Researcher: A loop phenylalanine stands out on our target, 4-diphosphocytidyl-2-C-methyl-D-erythritol kinase, between helical leucines and a strand bearing glutamates. The binder is a nanobody, and both chains are numbered sequentially.

Target: MKAYAKANIFLKLTGFDSRKYHLLESRFILLKDVFDELELVDKESDSKKEFEIISNFKCENNIIQKAYLLLSRRYNNELKELFSKKSLKLTKNIPVCAGLGGGSSDCASFLLLINETLNLKLNLQELINLSIQLGSDIAFFLSGFHSANVSSCGEIIEEFEDDIPNLKWTFPQISCQTKAVYDEFDRGIFDFQKNNNQAQIYKKLSTKELLQNFKNKELNDLFTPCATLYPKMKSYLQEDFFLSGSGSSVFKVDR

Starting nanobody: DVQLVESGGGVVQPGGSLRLSCVASGYTFSISSIGWYRQAPGKEREKVAHIIFTGNTFYADSAKGRFTISRDESKNTVYLQMNSLRPEDTAAYYCRARVVNSGEDYWGQGTLVTVSS

The predicted pose of the binder on its target:
């Protein structure tokens, strides 16, 4: 199963919820050319792990481990039987810490893979309800929407009929820590009412119209925090490049 | 996959009504959005209405106030109630379902609606 990357075309921070998480308005687009792969493979006969993840990249994938534990509350016997015979092979191709949602997409694909393999017959809303316990931005990757307007903390998604130009991507070797970038935004001067007013305009426009008519700084409230915390990003944020999420991935219109 | 069968098309006079049905079968749990598109001769295919997994509905400007999309989950069926039909509504009407993860689209074979005086 392929776990596709996403990009944020715009990201406006509009407030805090009761848990002090950021409320946002954003346009998510699916990047079908950039994906991780998840597959079930035969477990090696000498493996002693209850749930084995085989990865081509050495990374801590705590969100997939948490998803396994969450599903085990209801499907413990089915999961133990499956993973007594199988291992999860994870082929990482989505740049990590790059504003592309690779970990959340892997989690979404894991939930879908288990739903199909064990014939659990969970519908999309039930999968989203499970996923919010793991992260608020997983819902988009479950949906298969090519473009969506996303709100609340990331779990409210509405399909958007979009006009997306060809995009050229650059993946800087700069690890932008999402929490740190959000914390830097909070230290600055911000106006949630202004941000919300801008978002209501942006959510009605196509991706093509947004990228033609607005600058990266206008479209992404994390632009200034990212450039402040990671000065090496400034060279990539010039010349009409747009920041995805908290960084470090940038894109521009190709042609 | 998902298989879609449309029905309810026909010939109607201006101001009349039709109800289109789309029966979904196969792995219907995977549907994230489902709806109606139409294509008149010599025109591009255009969205009419769709419903997403939350039950939220969306309409093209040409359909607002005249058409109603609804869903019967127990029958895996999506309906388009078309009222106050006009000659410009004459088209082939297609059911489209989008699925989870890949966002692959599945299409029905279409049902013809003719509005003529």
């Amino acid at each position: 199963m392929k776990a596709y990357a996403k990009a944020n075309i715009f990201l406006k921070l509009t407030g805090f919820d009761s848990r002090k998480y950021h409320l946002l308005e954003s346009r998510f687009i699916l990047l079908k050319d950039v994906f991780d792969e998840l597959e079930l493979v035969d477990k090696e006969s000498d493996s002693k792990k209850e749930f084995e993840i085989i990865s081509n990249f050495k990374c801590e994938n705590n969100i997939i481990q948490k998803a396994y534990l969450l599903l085990s509350r209801r499907y413990n016997n089915e999961l133990k039987e499956l993973f007594s015979k199988k291992s999860l092979k994870l082929t990482k191709n989505i740049p990590v810490c790059a504003g592309l949602g690779g970990g959340s997409s892997d989690c979404a694909s894991f939930l879908l893979l288990i739903n199909e393999t064990l014939n659990l017959k969970l519908n999309l809303q039930e999968l989203i309800n499970l996923s919010i316990q793991l992260g608020s931005d997983i819902a988009f990757f479950l949906s298969g929407f090519h473009s969506a307007n996303v709100s609340s903390c990331g779990e409210i998604i509405e399909e958007f009929e979009d006009d997306i130009p060809n995009l050229k991507w650059t993946f800087p070797q700069i690890s932008c820590q999402t929490k740190a970038v959000y914390d830097e935004f909070d230290r600055g001067i911000f106006d949630f009412q202004k941000n919300n007013n801008q978002a209501q305009i942006y959510k009605k426009l196509s991706t093509k119209e947004l990228l033609q008519n607005f600058k990266n700084k206008e479209l992404n409230d994390l632009f200034t925090p990212c450039a402040t915390l990671y000065p090496k990003m400034k060279s990539y944020l010039q010349e009409d490049f747009f920041l995805s999420g908290s960084g470090s991935s940038v894109f521009k219109v190709d042609r | 996959d998902v298989q879609l069968v449309e029905s309810g098309g026909g010939v109607v006079q201006p101001g009349g009504s039709l109800r289109l049905s789309c029966v979904a079968s196969g792995y219907t749990f995977s549907i994230s959005s489902i709806g109606w598109y139409r294509q008149a001769p010599g025109k591009e295919r255009e969205k009419v209405a769709h419903i997403i997994f939350t039950g939220n509905t969306f309409y093209a400007d040409s359909a607002k106030g005249r058409f109603t999309i609804s869903r019967d989950e127990s029958k895996n069926t999506v309906y388009l109630q078309m009222n106050s039909l006009r000659p410009e509504d004459t088209a082939a009407y297609y059911c489209r379902a989008r699925v989870v993860n890949s966002g692959e689209d599945y299409w029905g074979q279409g049902t013809l609606v003719t509005v003529s005086s």

How do they meet?

Modeller: The structures and outcomes here are all computed, judged at the predicted interface rather than measured. That phenylalanine, Phe145, lies against the binder's Ser32 in CDR1 and Ile52 and Phe53 in CDR2. The binder's Arg98, in CDR3, forms a salt bridge with the target's Glu159.

Researcher: What do F29Y, V99E and V100L do together?

Modeller: The variant ranks far worse. Originally, the binder's Phe29 rests on the target's Lys121, and its Val100 on Leu112 and Leu124. The variant has no reliable pose, so its new contacts are unknown. Glu99 may put an unpartnered charge near the target's Ser143 and Gly144, but no mutation is isolated.

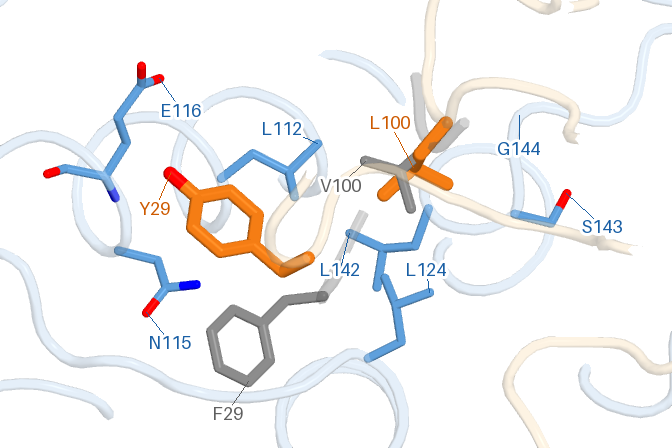
V100L and F29Y near target Leu112, Leu124 and Ser143, with old side chains gray, new ones orange and target residues blue. In every panel, a dashed line is a polar contact in that particular model; the text follows the consensus of the predictions, so the two can differ.

Researcher: And F58K with V99S?

Modeller: The calculation strongly disfavors them. The binder's Phe58, in CDR2, lies against the target's Glu158, while Val99 only grazes the target. Lysine could in principle pair with glutamate, yet no dependable complex emerges, and either mutation could be responsible.

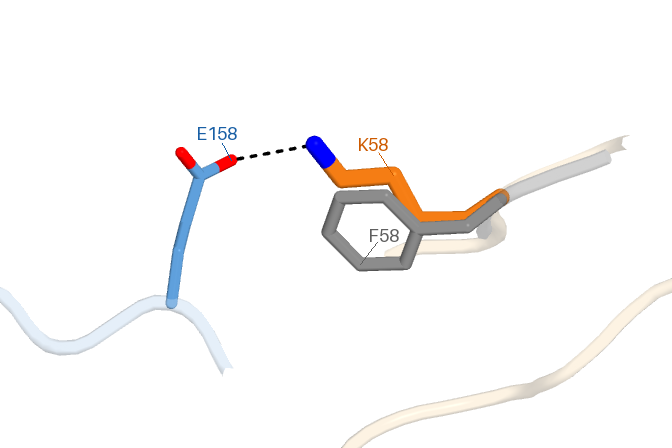
F58K beside target Glu158.

Researcher: What about Y27F and S32T, both in CDR1?

Modeller: The modelled interface deteriorates sharply. The binder's Tyr27 merely brushes the target's Glu116, but Ser32 hydrogen-bonds to the backbone of Ser143 and nestles against Phe145. Threonine's extra methyl might crowd that spot, though the pose is uncertain and Tyr27 also loses its hydroxyl.

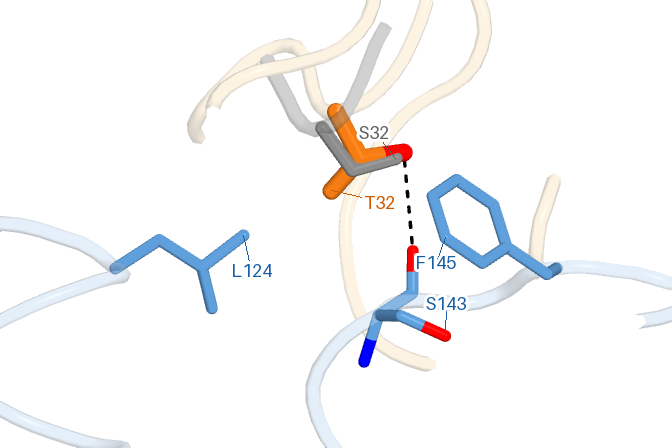
S32T among target Leu124, Ser143 and Phe145.

Researcher: How does V100M fare alone?

Modeller: It is much less likely to bind, by the model. The binder's Val100 meets the target's Leu112 and Leu124, a hydrophobic patch that ought to suit methionine. Yet in this sequence the binder finds no convincing placement, which the old contacts don't explain.

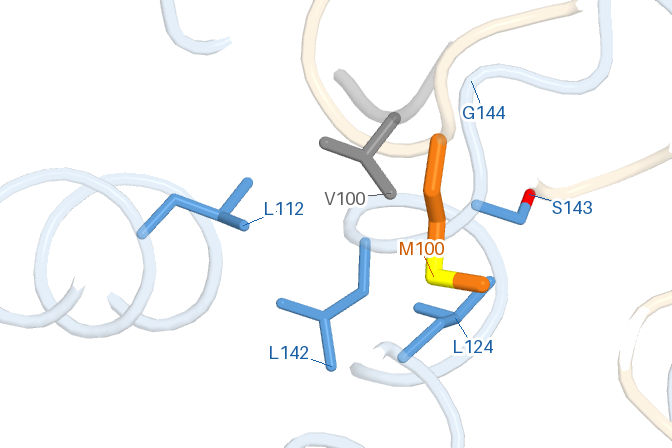
V100M overlaid on the earlier design's pose, near target Leu112, Leu124 and Leu142.

Researcher: Suppose we make S33Y and T54H.

Modeller: That ranks far below the running best, still the starting design. The binder's Ser33 hydrogen-bonds to the target's Glu159, whereas Thr54 hardly reaches Gln125. Tyrosine carries its hydroxyl much farther out and may forfeit that bond, an inference limited by the second mutation and an unresolved pose.

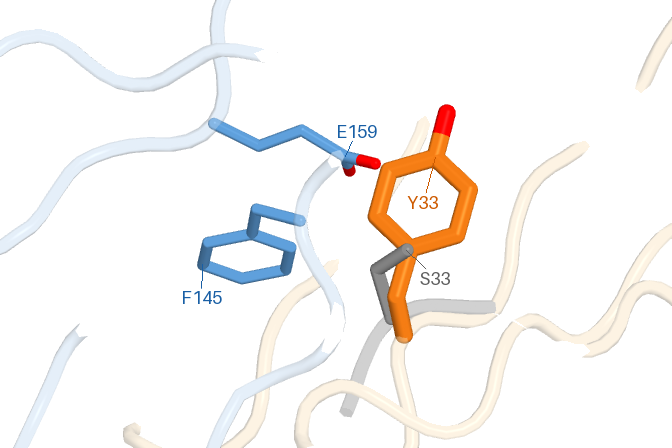
S33Y overlaid on the earlier design's pose, beside target Phe145 and Glu159.

Researcher: What happens with F29S, S32T and G103P?

Modeller: This variant is expected to be a much weaker binder. It removes the ring resting on the target's Lys121, enlarges the binder's Ser32, and alters Gly103, whose backbone hydrogen-bonds to the target's His146. Proline restricts the backbone and has no amide hydrogen to donate. With no trustworthy pose, all three remain suspects.

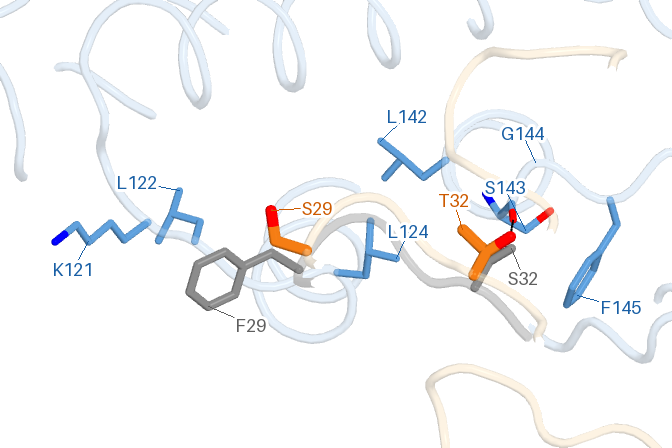
S32T and F29S near target Lys121, Ser143 and Phe145.

Researcher: And F29I with S102F?

Modeller: They rank far worse. Isoleucine replaces the flat ring against the target's Lys121 with a branched chain. The binder's Ser102 bonds through its backbone to the target's Lys32, and a bulky ring might disturb that CDR3 turn. The prediction is too uncertain to show either effect.

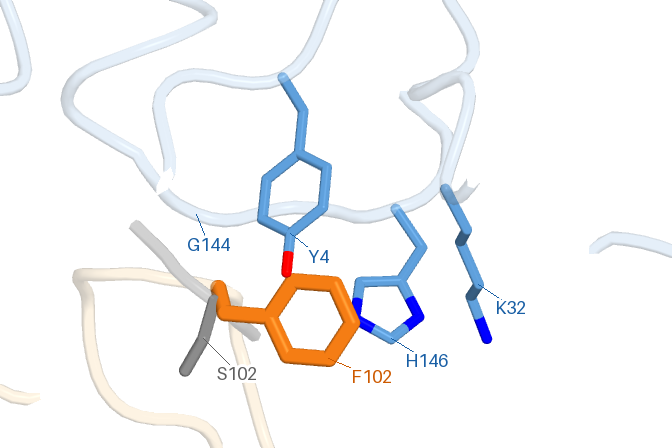
S102F near target Tyr4, Lys32 and His146.

Researcher: What comes of Y27N, S32R and N56R?

Modeller: The combination is heavily disfavored by the calculation and yields no settled pose. The binder's Tyr27 and Asn56 only skim the target's Glu116 and Glu158, respectively. Arginines might seem suited to nearby glutamates, but Arg32 may be too large for serine's place against Ser143 and Phe145. Its share is unknown.

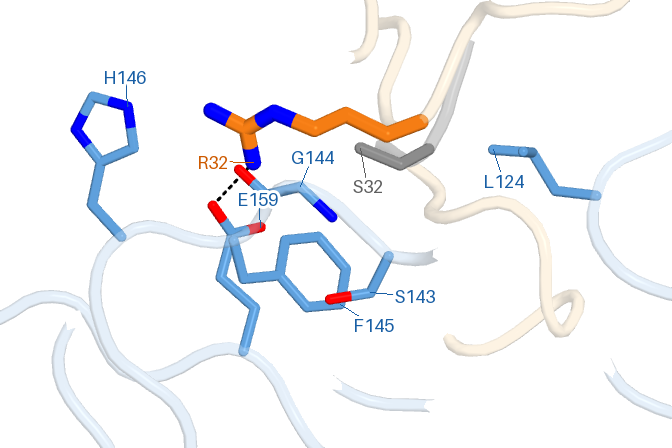
S32R near target Ser143, Phe145 and Glu159.

Researcher: How about I52Y and R96G?

Modeller: The modelled interface deteriorates badly. The binder's Ile52 sits against the target's Phe145, and Arg96 is just within reach of Glu159. Tyrosine could overfill the first position, while glycine removes a positive charge near an acidic strand. Without a credible pose, both are guesses.

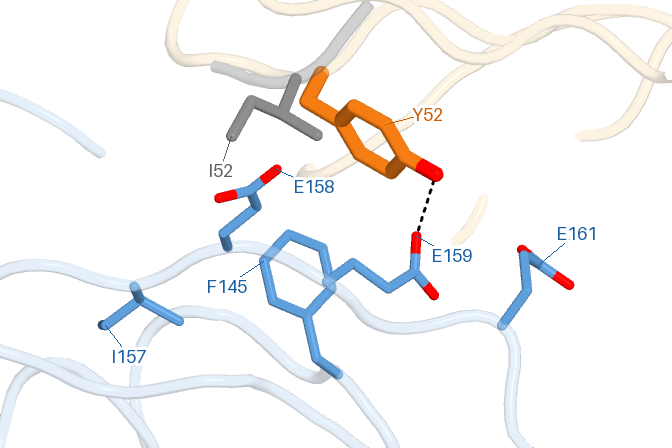
I52Y near target Phe145, Ile157 and Glu159.

Researcher: Does anything change if V100M comes with D105N?

Modeller: This too is far less likely to bind than the running best, by the model. The binder's Asp105 has no persistent target contact, and neutralizing it does not rescue methionine at the target's Leu112 and Leu124. The placement is again unreliable.

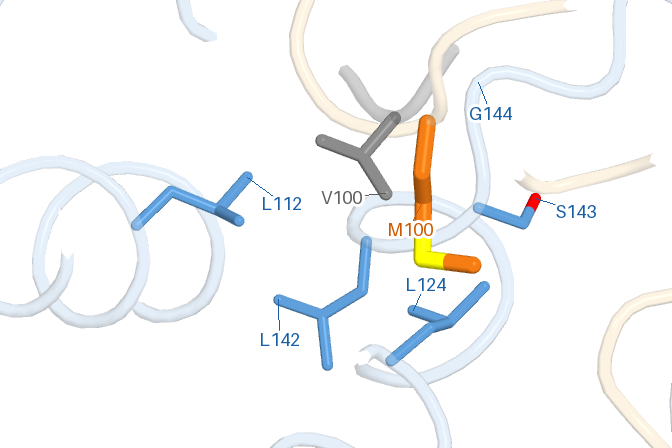
V100M overlaid on the earlier design's pose, facing target Leu112, Leu124 and Ser143.

Researcher: What does N101G do?

Modeller: It ranks better and becomes the running best. The binder's Asn101, in CDR3, touches the target's Met1 and Leu112 and hydrogen-bonds to the backbone of Lys2. Glycine gives these up but keeps the backbone-to-backbone hydrogen bond with Leu142. Elsewhere, the binder's Ile52 picks up the target's Glu158, and Ser32 loses its packing against Ser143. Glycine's small size and flexibility may let the loop settle more comfortably, outweighing the lost contacts.

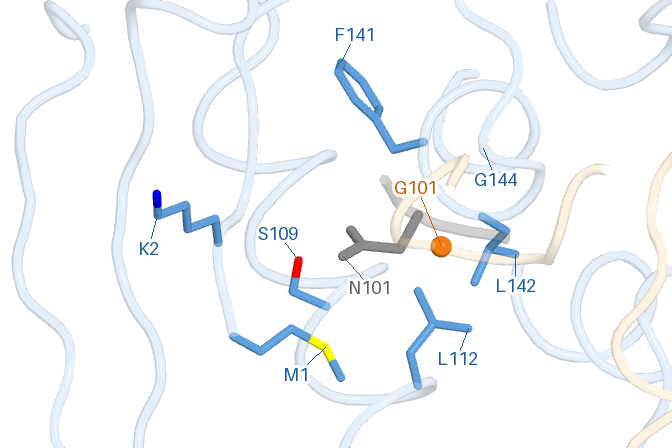
N101G near target Met1, Lys2, Leu112 and Leu142.

Researcher: With Gly101 in place, what about V100M and G103A?

Modeller: The calculation favors the pair, and both carry forward. The binder's Met100 keeps valine's contacts with the target's Leu112 and Leu124 and extends to Asn123, Leu127 and Ser143. Ala103 retains the backbone bond to His146, adds one to Lys32 and rests against Tyr4. The binder's Ser32 regains its packing on Ser143, while its Tyr37 touches the target's Glu161 and its Arg96 forms a salt bridge there.

Methionine is disfavored in the Asn101 and Gly103 background, so its fit seems to depend on the surrounding loop. Whether Gly101, Ala103 or both make the difference is unresolved.

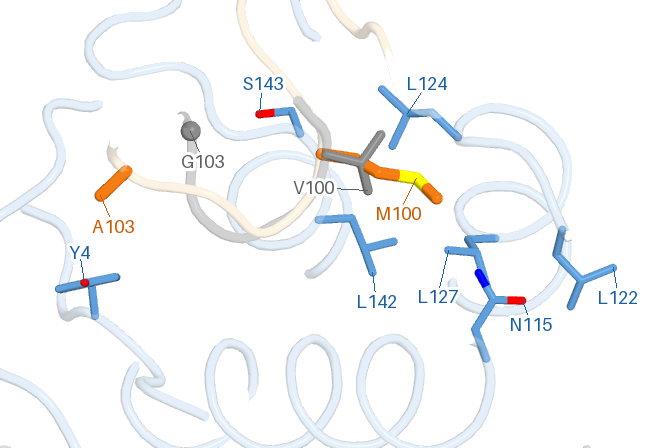
V100M and G103A near target Tyr4, Leu124 and Leu127.

Researcher: And G101R on that design?

Modeller: It is expected to be a far weaker binder. The binder's Gly101 holds the target's Leu142 backbone to backbone, and no reliable pose remains with arginine. A long, charged side chain probably fits poorly so close to the target's leucines.

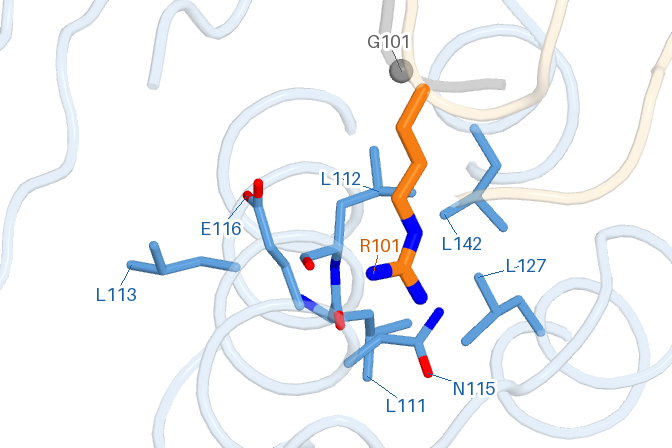
G101R overlaid on the earlier design's pose, near target Leu112, Glu116 and Leu142.

Researcher: What about an uncharged ring there, G101W?

Modeller: That ranks far worse too, with no clear placement to preserve the bond to the target's Leu142. Since glycine outranks asparagine, and both arginine and tryptophan are disfavored, limited room or a need for backbone flexibility is a likelier explanation than charge alone.

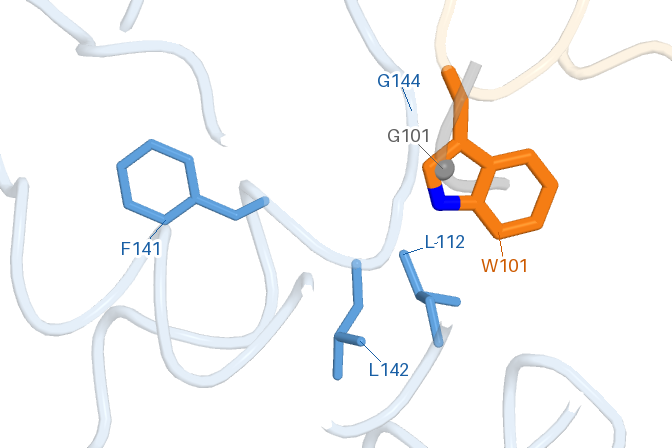
G101W near target Leu112, Phe141 and Leu142.

Researcher: How does S33T compare?

Modeller: The modelled interface deteriorates greatly, so serine stays. Threonine has a hydroxyl that could replace the binder's Ser33 in bonding to the target's Glu159, yet the pose becomes uncertain. This mutation stands alone, suggesting that even an added methyl is unwelcome, which also fits the S33Y variant.

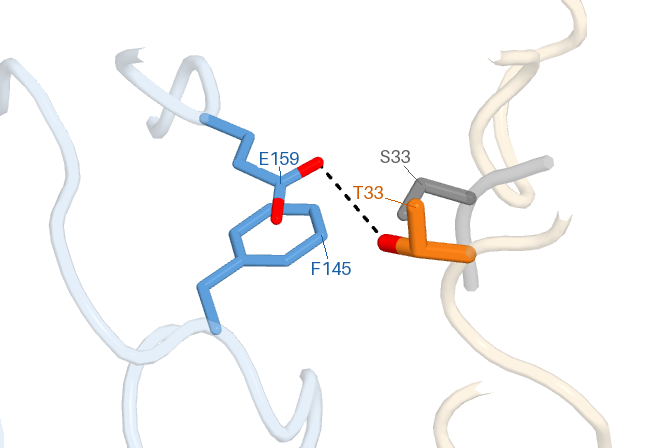
S33T beside target Phe145 and Glu159.

Researcher: What do F29Y, F53Y and F58Y do together?

Modeller: The variant ranks better, and all three are kept. The binder's Tyr29 still rests on the target's Lys121, and Tyr53 preserves phenylalanine's contacts with Leu124, Gln125, Ile128, Phe145 and Ile157. Tyr58 trades packing against Glu158 for a hydrogen bond, while the binder's Asn56 loses one to that glutamate. Ala103 also gains packing against the target's Lys32.

Adding hydroxyls while keeping the rings plausibly suits these partly polar surroundings, but no single mutation earns the credit. F29Y also appears in the disfavored first variant, with different companions.

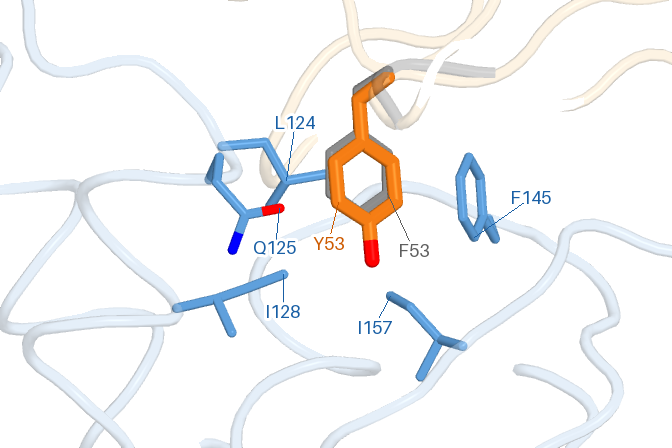
F53Y among target Leu124, Gln125, Ile128, Phe145 and Ile157.

Researcher: Which design is best overall?

Modeller: That last variant, carrying F29Y, F53Y, F58Y, V100M, N101G and G103A. It ranks far better than the start and has a confidently predicted interface.

Final nanobody: DVQLVESGGGVVQPGGSLRLSCVASGYTYSISSIGWYRQAPGKEREKVAHIIYTGNTYYADSAKGRFTISRDESKNTVYLQMNSLRPEDTAAYYCRARVMGSAEDYWGQGTLVTVSS

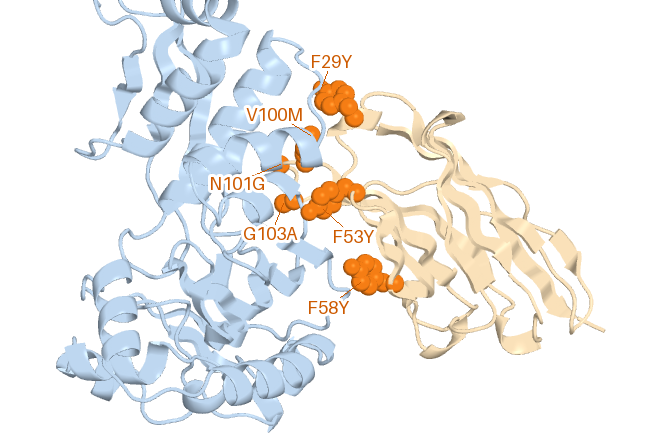
The final complex, with the target pale blue, the binder pale orange and side chains that differ from the start as orange spheres.

Researcher: So what does this target want from a binder?

Modeller: The predictions favor hydrophobic cover for its Phe145 and helical leucines, supplied by the binder's Ile52, an aromatic ring at 53 and, in the context of Gly101 and Ala103, Met100. That small glycine and alanine make backbone bonds to the target's Leu142 and His146, and a ring at binder position 29 covers Lys121.

The target's acidic strand takes polar partners: the binder's Tyr58 for Glu158, its Ser33, His50, Arg96 and Arg98 for Glu159, and its Tyr37 and Lys47 for Glu161. Several are never varied, so the evidence for them is contact alone.

The predictions argue against bulk at binder position 101, anything larger than serine at 33, and Met100 in the original loop. Enlarging Ser32 and putting proline at 103 also look risky, though both appear only alongside other mutations.